The target is a PepSY domain-containing protein from Rhodospirillales.

Target sequence, possibly a single domain: MHRRLLLAGLMLALPARAQPLLPLPEAVRRVEARYLGRMIEAEVVPGRYHEMTPVVYELRWLTPRGDVLRIRVSAVDGALLDVNGQGMLEARRP

Starting nanobody, numbered sequentially like the target: QVQLVESGGGLVQAGGSLRLSCAASGYTSGISVMGWYRQAPGKERELVAGIVISNGIIYYADSVKGRFTISRDNAKNTVYLQMNSLKPEDTAVYYCAARVRGDISKTYWGQGTQVTVSS

In silico complex, binder last:
Amino acid sequence: MHRRLLLAGLMLALPARAQPLLPLPEAVRRVEARYLGRMIEAEVVPGRYHEMTPVVYELRWLTPRGDVLRIRVSAVDGALLDVNGQGMLEARRP
Amino acid sequence: QVQLVESGGGLVQAGGSLRLSCAASGYTSGISVMGWYRQAPGKERELVAGIVISNGIIYYADSVKGRFTISRDNAKNTVYLQMNSLKPEDTAVYYCAARVRGDISKTYWGQGTQVTVSS
């Protein structure tokens, strides 16, 4: 499985318009606070129009029961945007 | 539970400027992001600019960088979009949007305000 971070340096030095991203480990900690399990894959993707973020970490999340969830976290502020998959209710921390 | 009211749209000649305002009311303490979208006829709604309330991060669509500026009045739960060097392709309905904190965040939309840029 591959992890892709969009850090292929700027070819042109644009004005300081590069948006700081929440580090992936911090995004993972945000998910761990709400869901049991561990990240097994992460991808940096564009946000959907209704998510109000330009960049999203899309995570594959392995639960203790062996289910794989798809979790979307805003890379700008760490908000949980979507959680989908079998076993999501059982994996949610009380 | 959040209401958003846009104002400031109108007709302007290319090269001109407009300032949009969006006032939020209701459950405003839960708002985590405010921003602007636009929808031109026959096109999908697209992100224009946003501001994250907690950390102040601002982001823009590439097509408006350097021309548009988003700002916020913290005391009034109001965001503004200063639109300079307007082009006919900026013609659209502009929507205010707010994302509200929750287990899964949710987005609320205003009714939109028309911006028309004539050549």

All structures and effects described here come from computation, not from experiment.

## Variant 1: position 104

The first swap is isoleucine 104 to methionine, in the binder's CDR3 loop. Ile104 rests against the target's Leu80, Leu81 and Asp82. Predicted affinity is lower. Methionine keeps those neighbours and reaches Val83 too, so the contacts alone do not explain the loss. Its flexible side chain may cost more to hold in place.

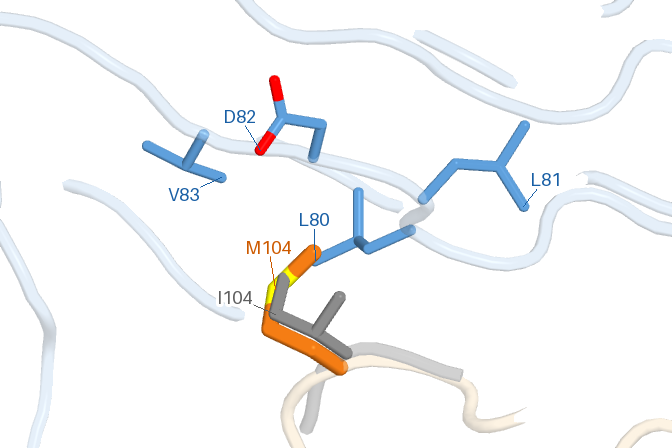
Isoleucine 104 to methionine beside target Leu80 to Val83, with the old side chain gray, the new one orange and target residues blue. Only one of the repeated predictions is pictured each time, with dashes for its possible hydrogen bonds; the text goes by what most predictions agree on, which may be fewer bonds.

## Variant 2: position 57

In CDR2, the swap is isoleucine 57 to valine. Ile57 only grazes the target's Pro20 and Val76. Predicted affinity stays about level, and the working design remains the starting sequence. Valine makes no lasting contact, which suggests that the extra carbon of isoleucine contributes little here.

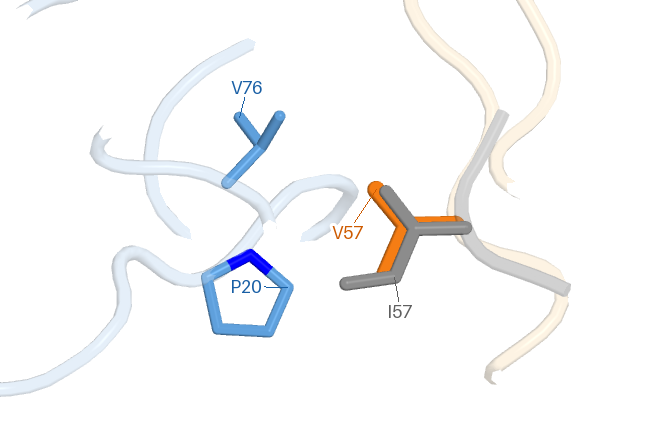
Isoleucine 57 to valine, with target Pro20 and Val76.

## Variant 3: positions 58 and 104

This variant combines isoleucine 58 to leucine with isoleucine 104 to aspartate. Ile58, in CDR2, brushes the target's Gln19, while Ile104 lies along target Leu80 to Asp82. Together they give lower predicted affinity.

The backbone of Leu58 hydrogen-bonds to Gln19, but Asp104 barely reaches Leu81. Trading a hydrophobic group for a negative charge near the target's Asp82 is a plausible cause, although the swaps are not separated.

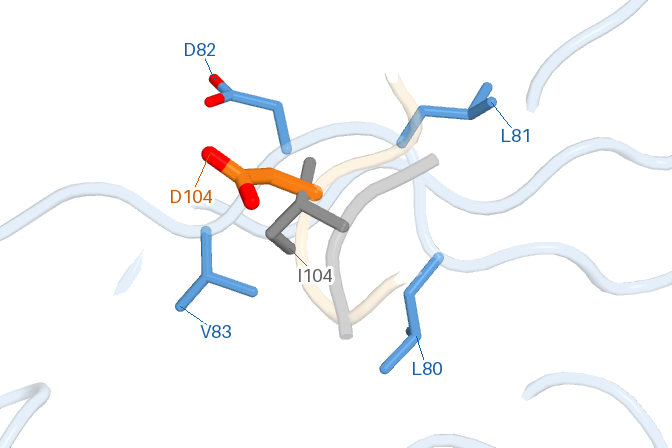
Isoleucine 104 to aspartate, with target Leu80 to Val83.

## Variant 4: position 104

Next comes isoleucine 104 to valine, again at the contact with target Leu80 to Asp82. There is little change in predicted affinity, and isoleucine stays. Val104 packs against Leu81 alone, while the binder's Gly102 gains a backbone hydrogen bond to target Arg34. Valine and isoleucine both branch at the beta carbon, so this compact hydrophobic shape may matter more than reach.

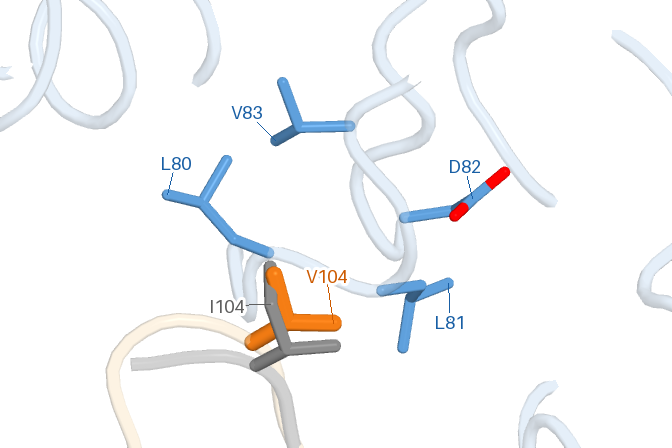
Isoleucine 104 to valine, with target Leu80 to Val83.

## Variant 5: position 34

The swap is methionine 34 to valine, in CDR1, where the methionine has only a glancing contact with the target's Met52. Predicted affinity is much lower.

Val34 has no stable target contact, and the effects spread into CDR3. The binder's Arg99 loses its hold on target Met52's backbone and on Leu81, and Asp103 loses its backbone hydrogen bond to target Arg34. Position 34 usually points into a nanobody's core, so methionine probably supports the binding loops from within.

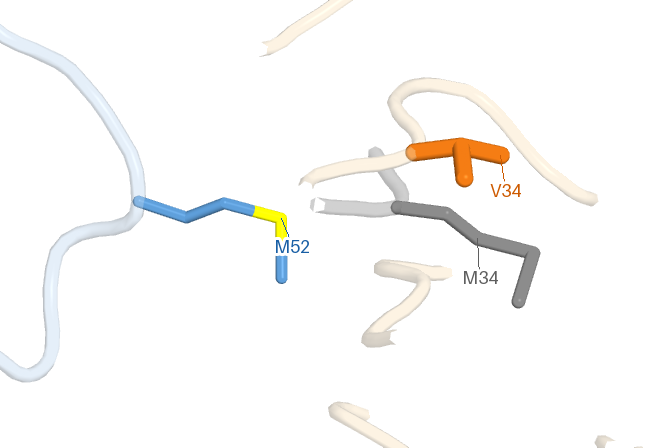
Methionine 34 to valine, with target Met52.

## Variant 6: position 105

Here CDR3 receives serine 105 to glycine. Ser105 pairs with the target's Leu80 through a hydrogen bond between their backbones. The result is lower predicted affinity.

Gly105 pairs with Leu81 instead, and the binder's Arg99 loses its hydrogen bonds to target Glu51 and Met52 and its salt bridge to Asp77. Glycine's backbone freedom may let the loop slip out of register.

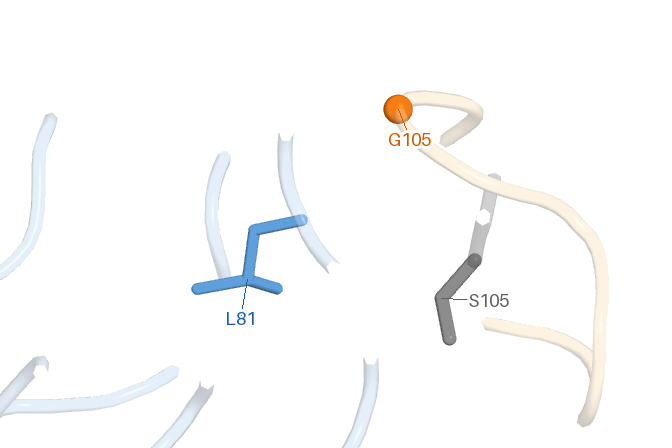
Serine 105 to glycine near target Leu81, with the old binder overlaid on the new pose.

## Variant 7: positions 102 and 104

Glycine 102 to tyrosine accompanies isoleucine 104 to arginine. Gly102 skims the target's Arg34, and Ile104 covers target Leu80 to Asp82. With both swaps, predicted affinity is lower, and neither is kept.

Arg104 forms a salt bridge with Asp82 and hydrogen-bonds to the backbone of target Val83, while Tyr102 just touches Leu80. The new polar bonds may not repay the lost hydrophobic packing, or the tyrosine may distort the loop.

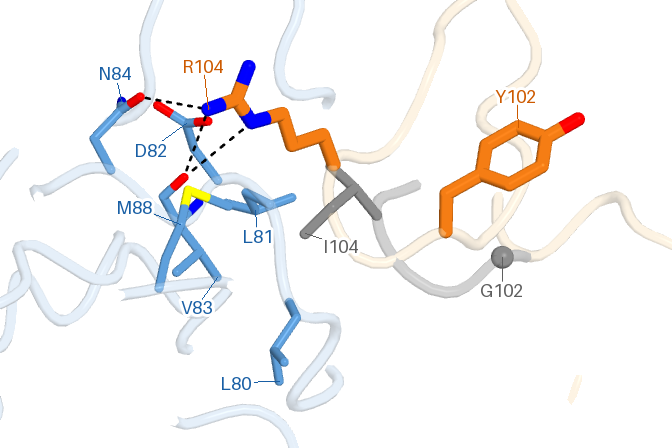
Isoleucine 104 to arginine and glycine 102 to tyrosine, with target Leu80 to Asn84 and Met88.

## Variant 8: positions 103 and 107

The CDR3 swaps are aspartate 103 to tryptophan and threonine 107 to serine. Asp103 forms salt bridges with the target's Arg34 and Arg92, plus a backbone hydrogen bond to Arg34. Thr107 hydrogen-bonds to the backbone of target His50 and leans on Met52. Predicted affinity is higher, and both swaps enter the working design.

Trp103 keeps the backbone bond, packs against Arg34, Tyr35 and Arg92, and hydrogen-bonds to Tyr35. Ser107 preserves threonine's contacts. An aromatic ring can lie against arginine's long, flat-ended side chain, which makes tryptophan the likelier contributor, though neither swap is tested alone.

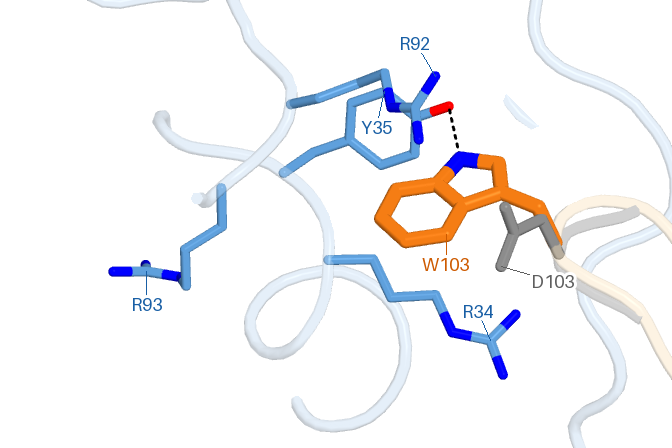
Aspartate 103 to tryptophan, with target Arg34, Tyr35, Arg92 and Arg93.

## Variant 9: position 103

Now the swap is tryptophan 103 to tyrosine, at the ring nestled against the target's Arg34, Tyr35 and Arg92. This gives lower predicted affinity, so tryptophan stays. Tyrosine packs against the same residues, but its side chain hydrogen-bonds to the backbone of Arg34 instead of to Tyr35. Tryptophan's broader ring and its bond to Tyr35 probably suit the patch better.

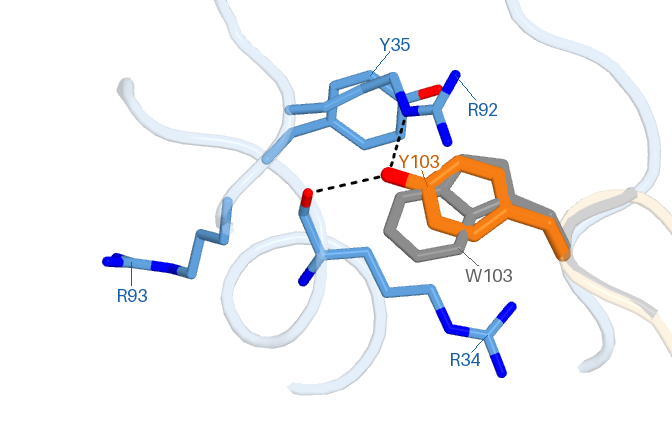
Tryptophan 103 to tyrosine, with target Arg34, Tyr35, Arg92 and Arg93.

## Variant 10: position 105

This variant makes the swap serine 105 to alanine, where the binder's backbone pairs with target Leu80. Predicted affinity comes out higher, and Ala105 joins the working design.

The same backbone bond remains, so the contacts offer no direct explanation. Alanine may fit because it drops a hydroxyl that is costly to bury while keeping the beta carbon that glycine lacks.

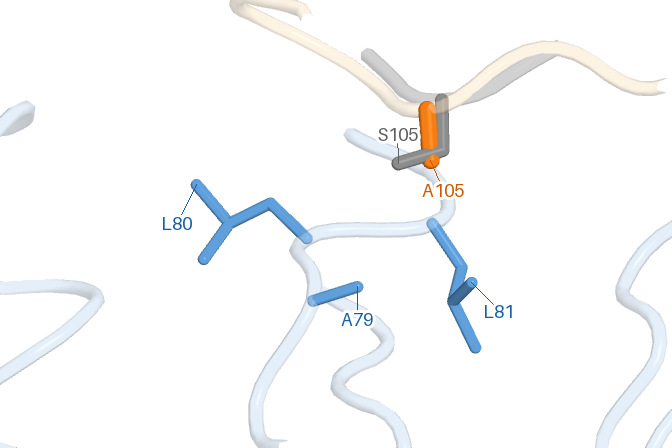
Serine 105 to alanine, with target Ala79, Leu80 and Leu81.

## Variant 11: position 99

The swap is arginine 99 to tyrosine, in CDR3. Arg99 hydrogen-bonds to the backbones of target Glu51 and Met52, packs against Met52 and Leu81, and forms a salt bridge with Asp77. Predicted affinity is far lower. No reliable bound arrangement emerges for this variant. Tyrosine lacks arginine's charge and its fan of hydrogen-bond donors, which probably tie these target segments to the binder.

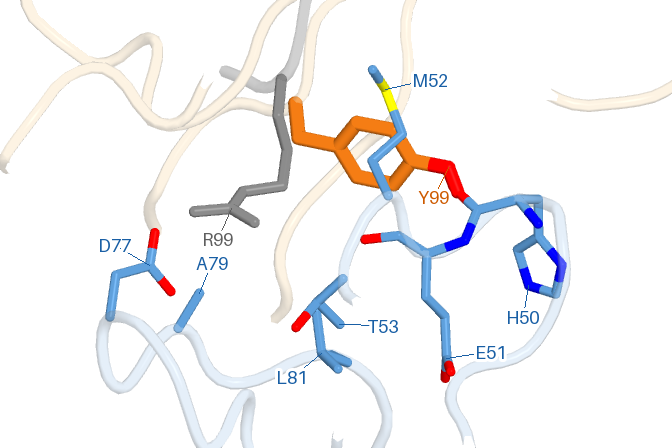
Arginine 99 to tyrosine, with target His50 to Thr53, Asp77, Ala79 and Leu81.

## Variant 12: position 59

CDR2 receives tyrosine 59 to leucine. Tyr59 sits against the target's Pro54 and hydrogen-bonds to the backbone of Met52. The variant has lower predicted affinity. Leucine still meets Pro54, but offers neither the hydrogen bond nor a flat aromatic face, a common partner for proline. Either loss could contribute.

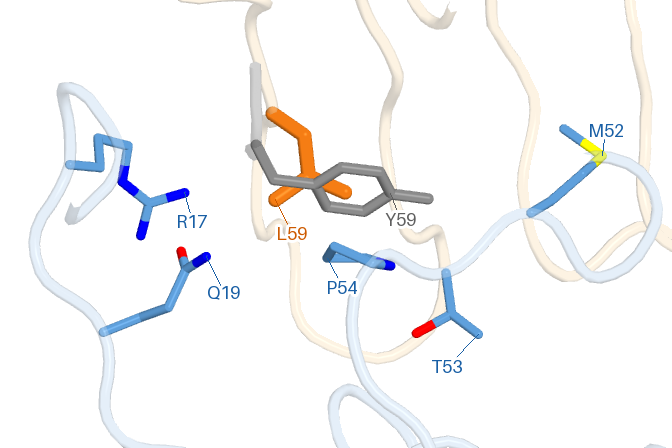
Tyrosine 59 to leucine, with target Arg17, Gln19 and Met52 to Pro54.

## Variant 13: positions 103 and 105

Tryptophan 103 to glutamate is paired with alanine 105 to serine. Trp103 engages the target's Arg34, Tyr35 and Arg92, and Ala105 bonds to the backbone of target Leu80. Predicted affinity ends up much lower.

Despite its charge, Glu103 forms no salt bridge with the arginines and merely brushes Leu80. Ser105 shifts its hydrogen bonds to target Leu81 and Asp82. Serine already ranks below alanine here, and losing the aromatic contact probably adds to the cost.

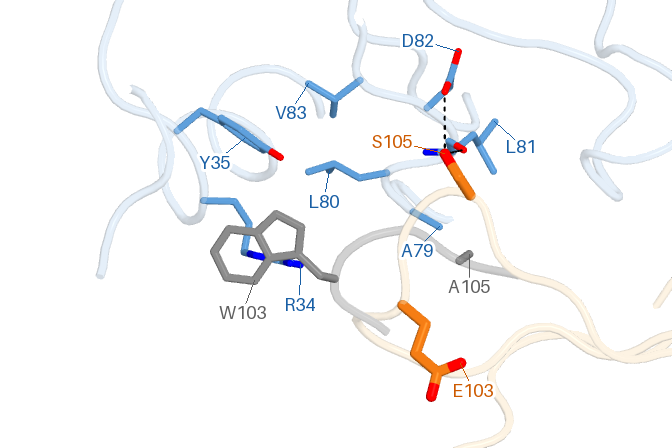
Tryptophan 103 to glutamate and alanine 105 to serine, with target Arg34, Tyr35 and Ala79 to Val83.

## Variant 14: positions 33 and 102

The swaps are valine 33 to histidine, in CDR1, and glycine 102 to tryptophan. Val33 presses against the target's Met52, and in the working design Gly102's backbone hydrogen-bonds to target Arg34. The pair yields far lower predicted affinity.

His33 hardly touches Met52, and Trp102 finds no stable partner. Polar histidine may suit the methionine poorly, or the loop may need glycine's flexibility at 102. The two effects cannot be separated.

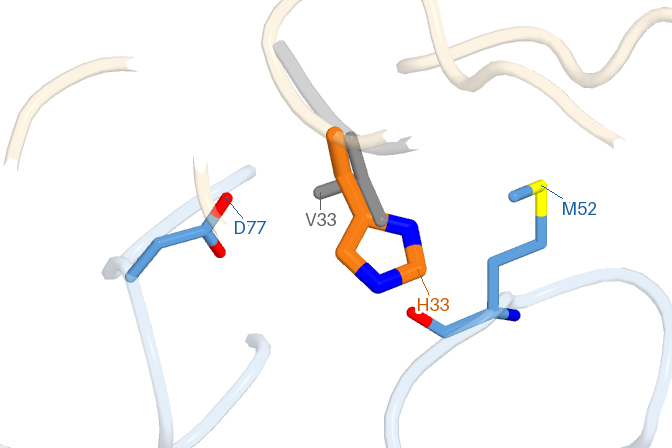
Valine 33 to histidine, with target Met52 and Asp77.

## Variant 15: position 105

This swap is alanine 105 to lysine, at the backbone pairing with target Leu80. Predicted affinity is substantially lower. Lys105 packs against target Leu81 but gives up that pairing, and the binder's Trp103 loses its hydrogen bonds to target Arg34 and Tyr35. A long, charged side chain probably cannot fit without displacing the loop.

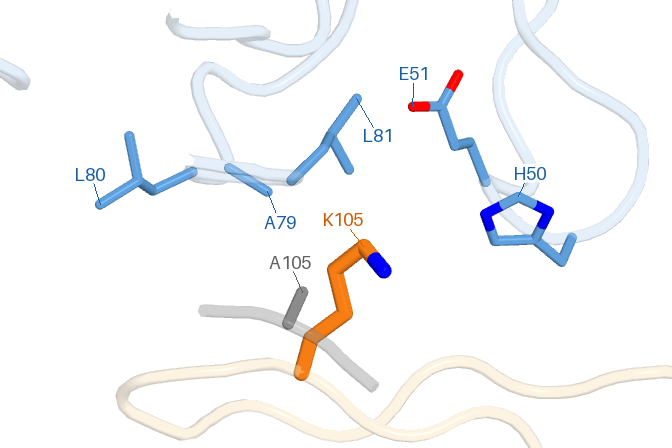
Alanine 105 to lysine, with target His50, Glu51 and Ala79 to Leu81.

## Variant 16: positions 55 and 59

In CDR2, asparagine 55 to isoleucine comes with tyrosine 59 to tryptophan. Asn55 lightly touches the target's Val76, while Tyr59 contacts target Pro54 and the backbone of Met52. Predicted affinity is essentially unchanged, and the working design stands.

Ile55 has no persistent contact. Trp59 lacks the hydrogen bond to Met52 but covers both Thr53 and Pro54. Wider aromatic packing may make up for that bond, although the swap at 55 could mask a difference.

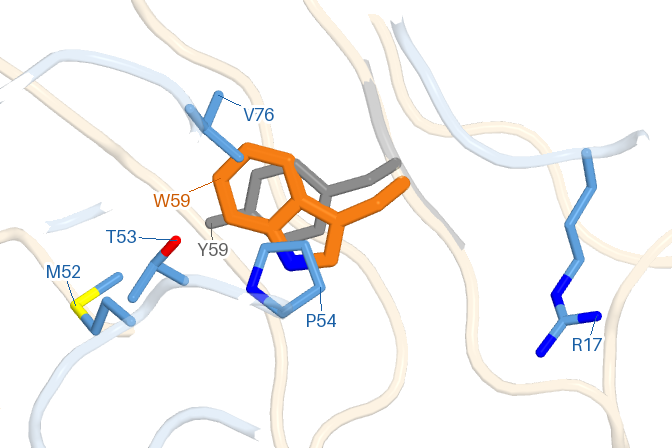
Tyrosine 59 to tryptophan, with target Arg17, Met52 to Pro54 and Val76.

## The resulting design

The best design overall is variant 10, which carries aspartate 103 to tryptophan, serine 105 to alanine and threonine 107 to serine. Its predicted affinity is higher than that of the starting nanobody, and its interface is modelled with confidence.

Final sequence: QVQLVESGGGLVQAGGSLRLSCAASGYTSGISVMGWYRQAPGKERELVAGIVISNGIIYYADSVKGRFTISRDNAKNTVYLQMNSLKPEDTAVYYCAARVRGWIAKSYWGQGTQVTVSS

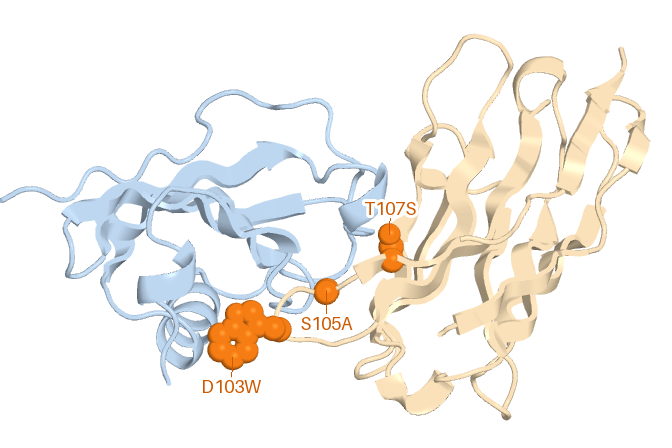
The final complex, with the target pale blue, the binder pale orange and the side chains that differ from the start as orange spheres.

## What the target wants

The predictions favor a binder that surrounds the target's Met52, here with Val33, Tyr37, Ala97, Arg99 and Ser107, while the framework's Tyr37, Arg45 and Trp109 pack against target Tyr49. Arginine at 99 appears central, linking that region to target Asp77 and Leu81. An aromatic residue at 59 suits target Pro54, and methionine at 34 seems to support the loops.

Along CDR3, the predictions favor tryptophan at 103 against target Arg34, Tyr35 and Arg92, isoleucine or valine at 104 against Leu81, and alanine at 105 for backbone pairing with Leu80. They disfavor glycine or lysine at 105 and methionine at 104. Bulky residues at 102, charges at 104 and histidine at 33 also look unpromising, although each appears only alongside another swap.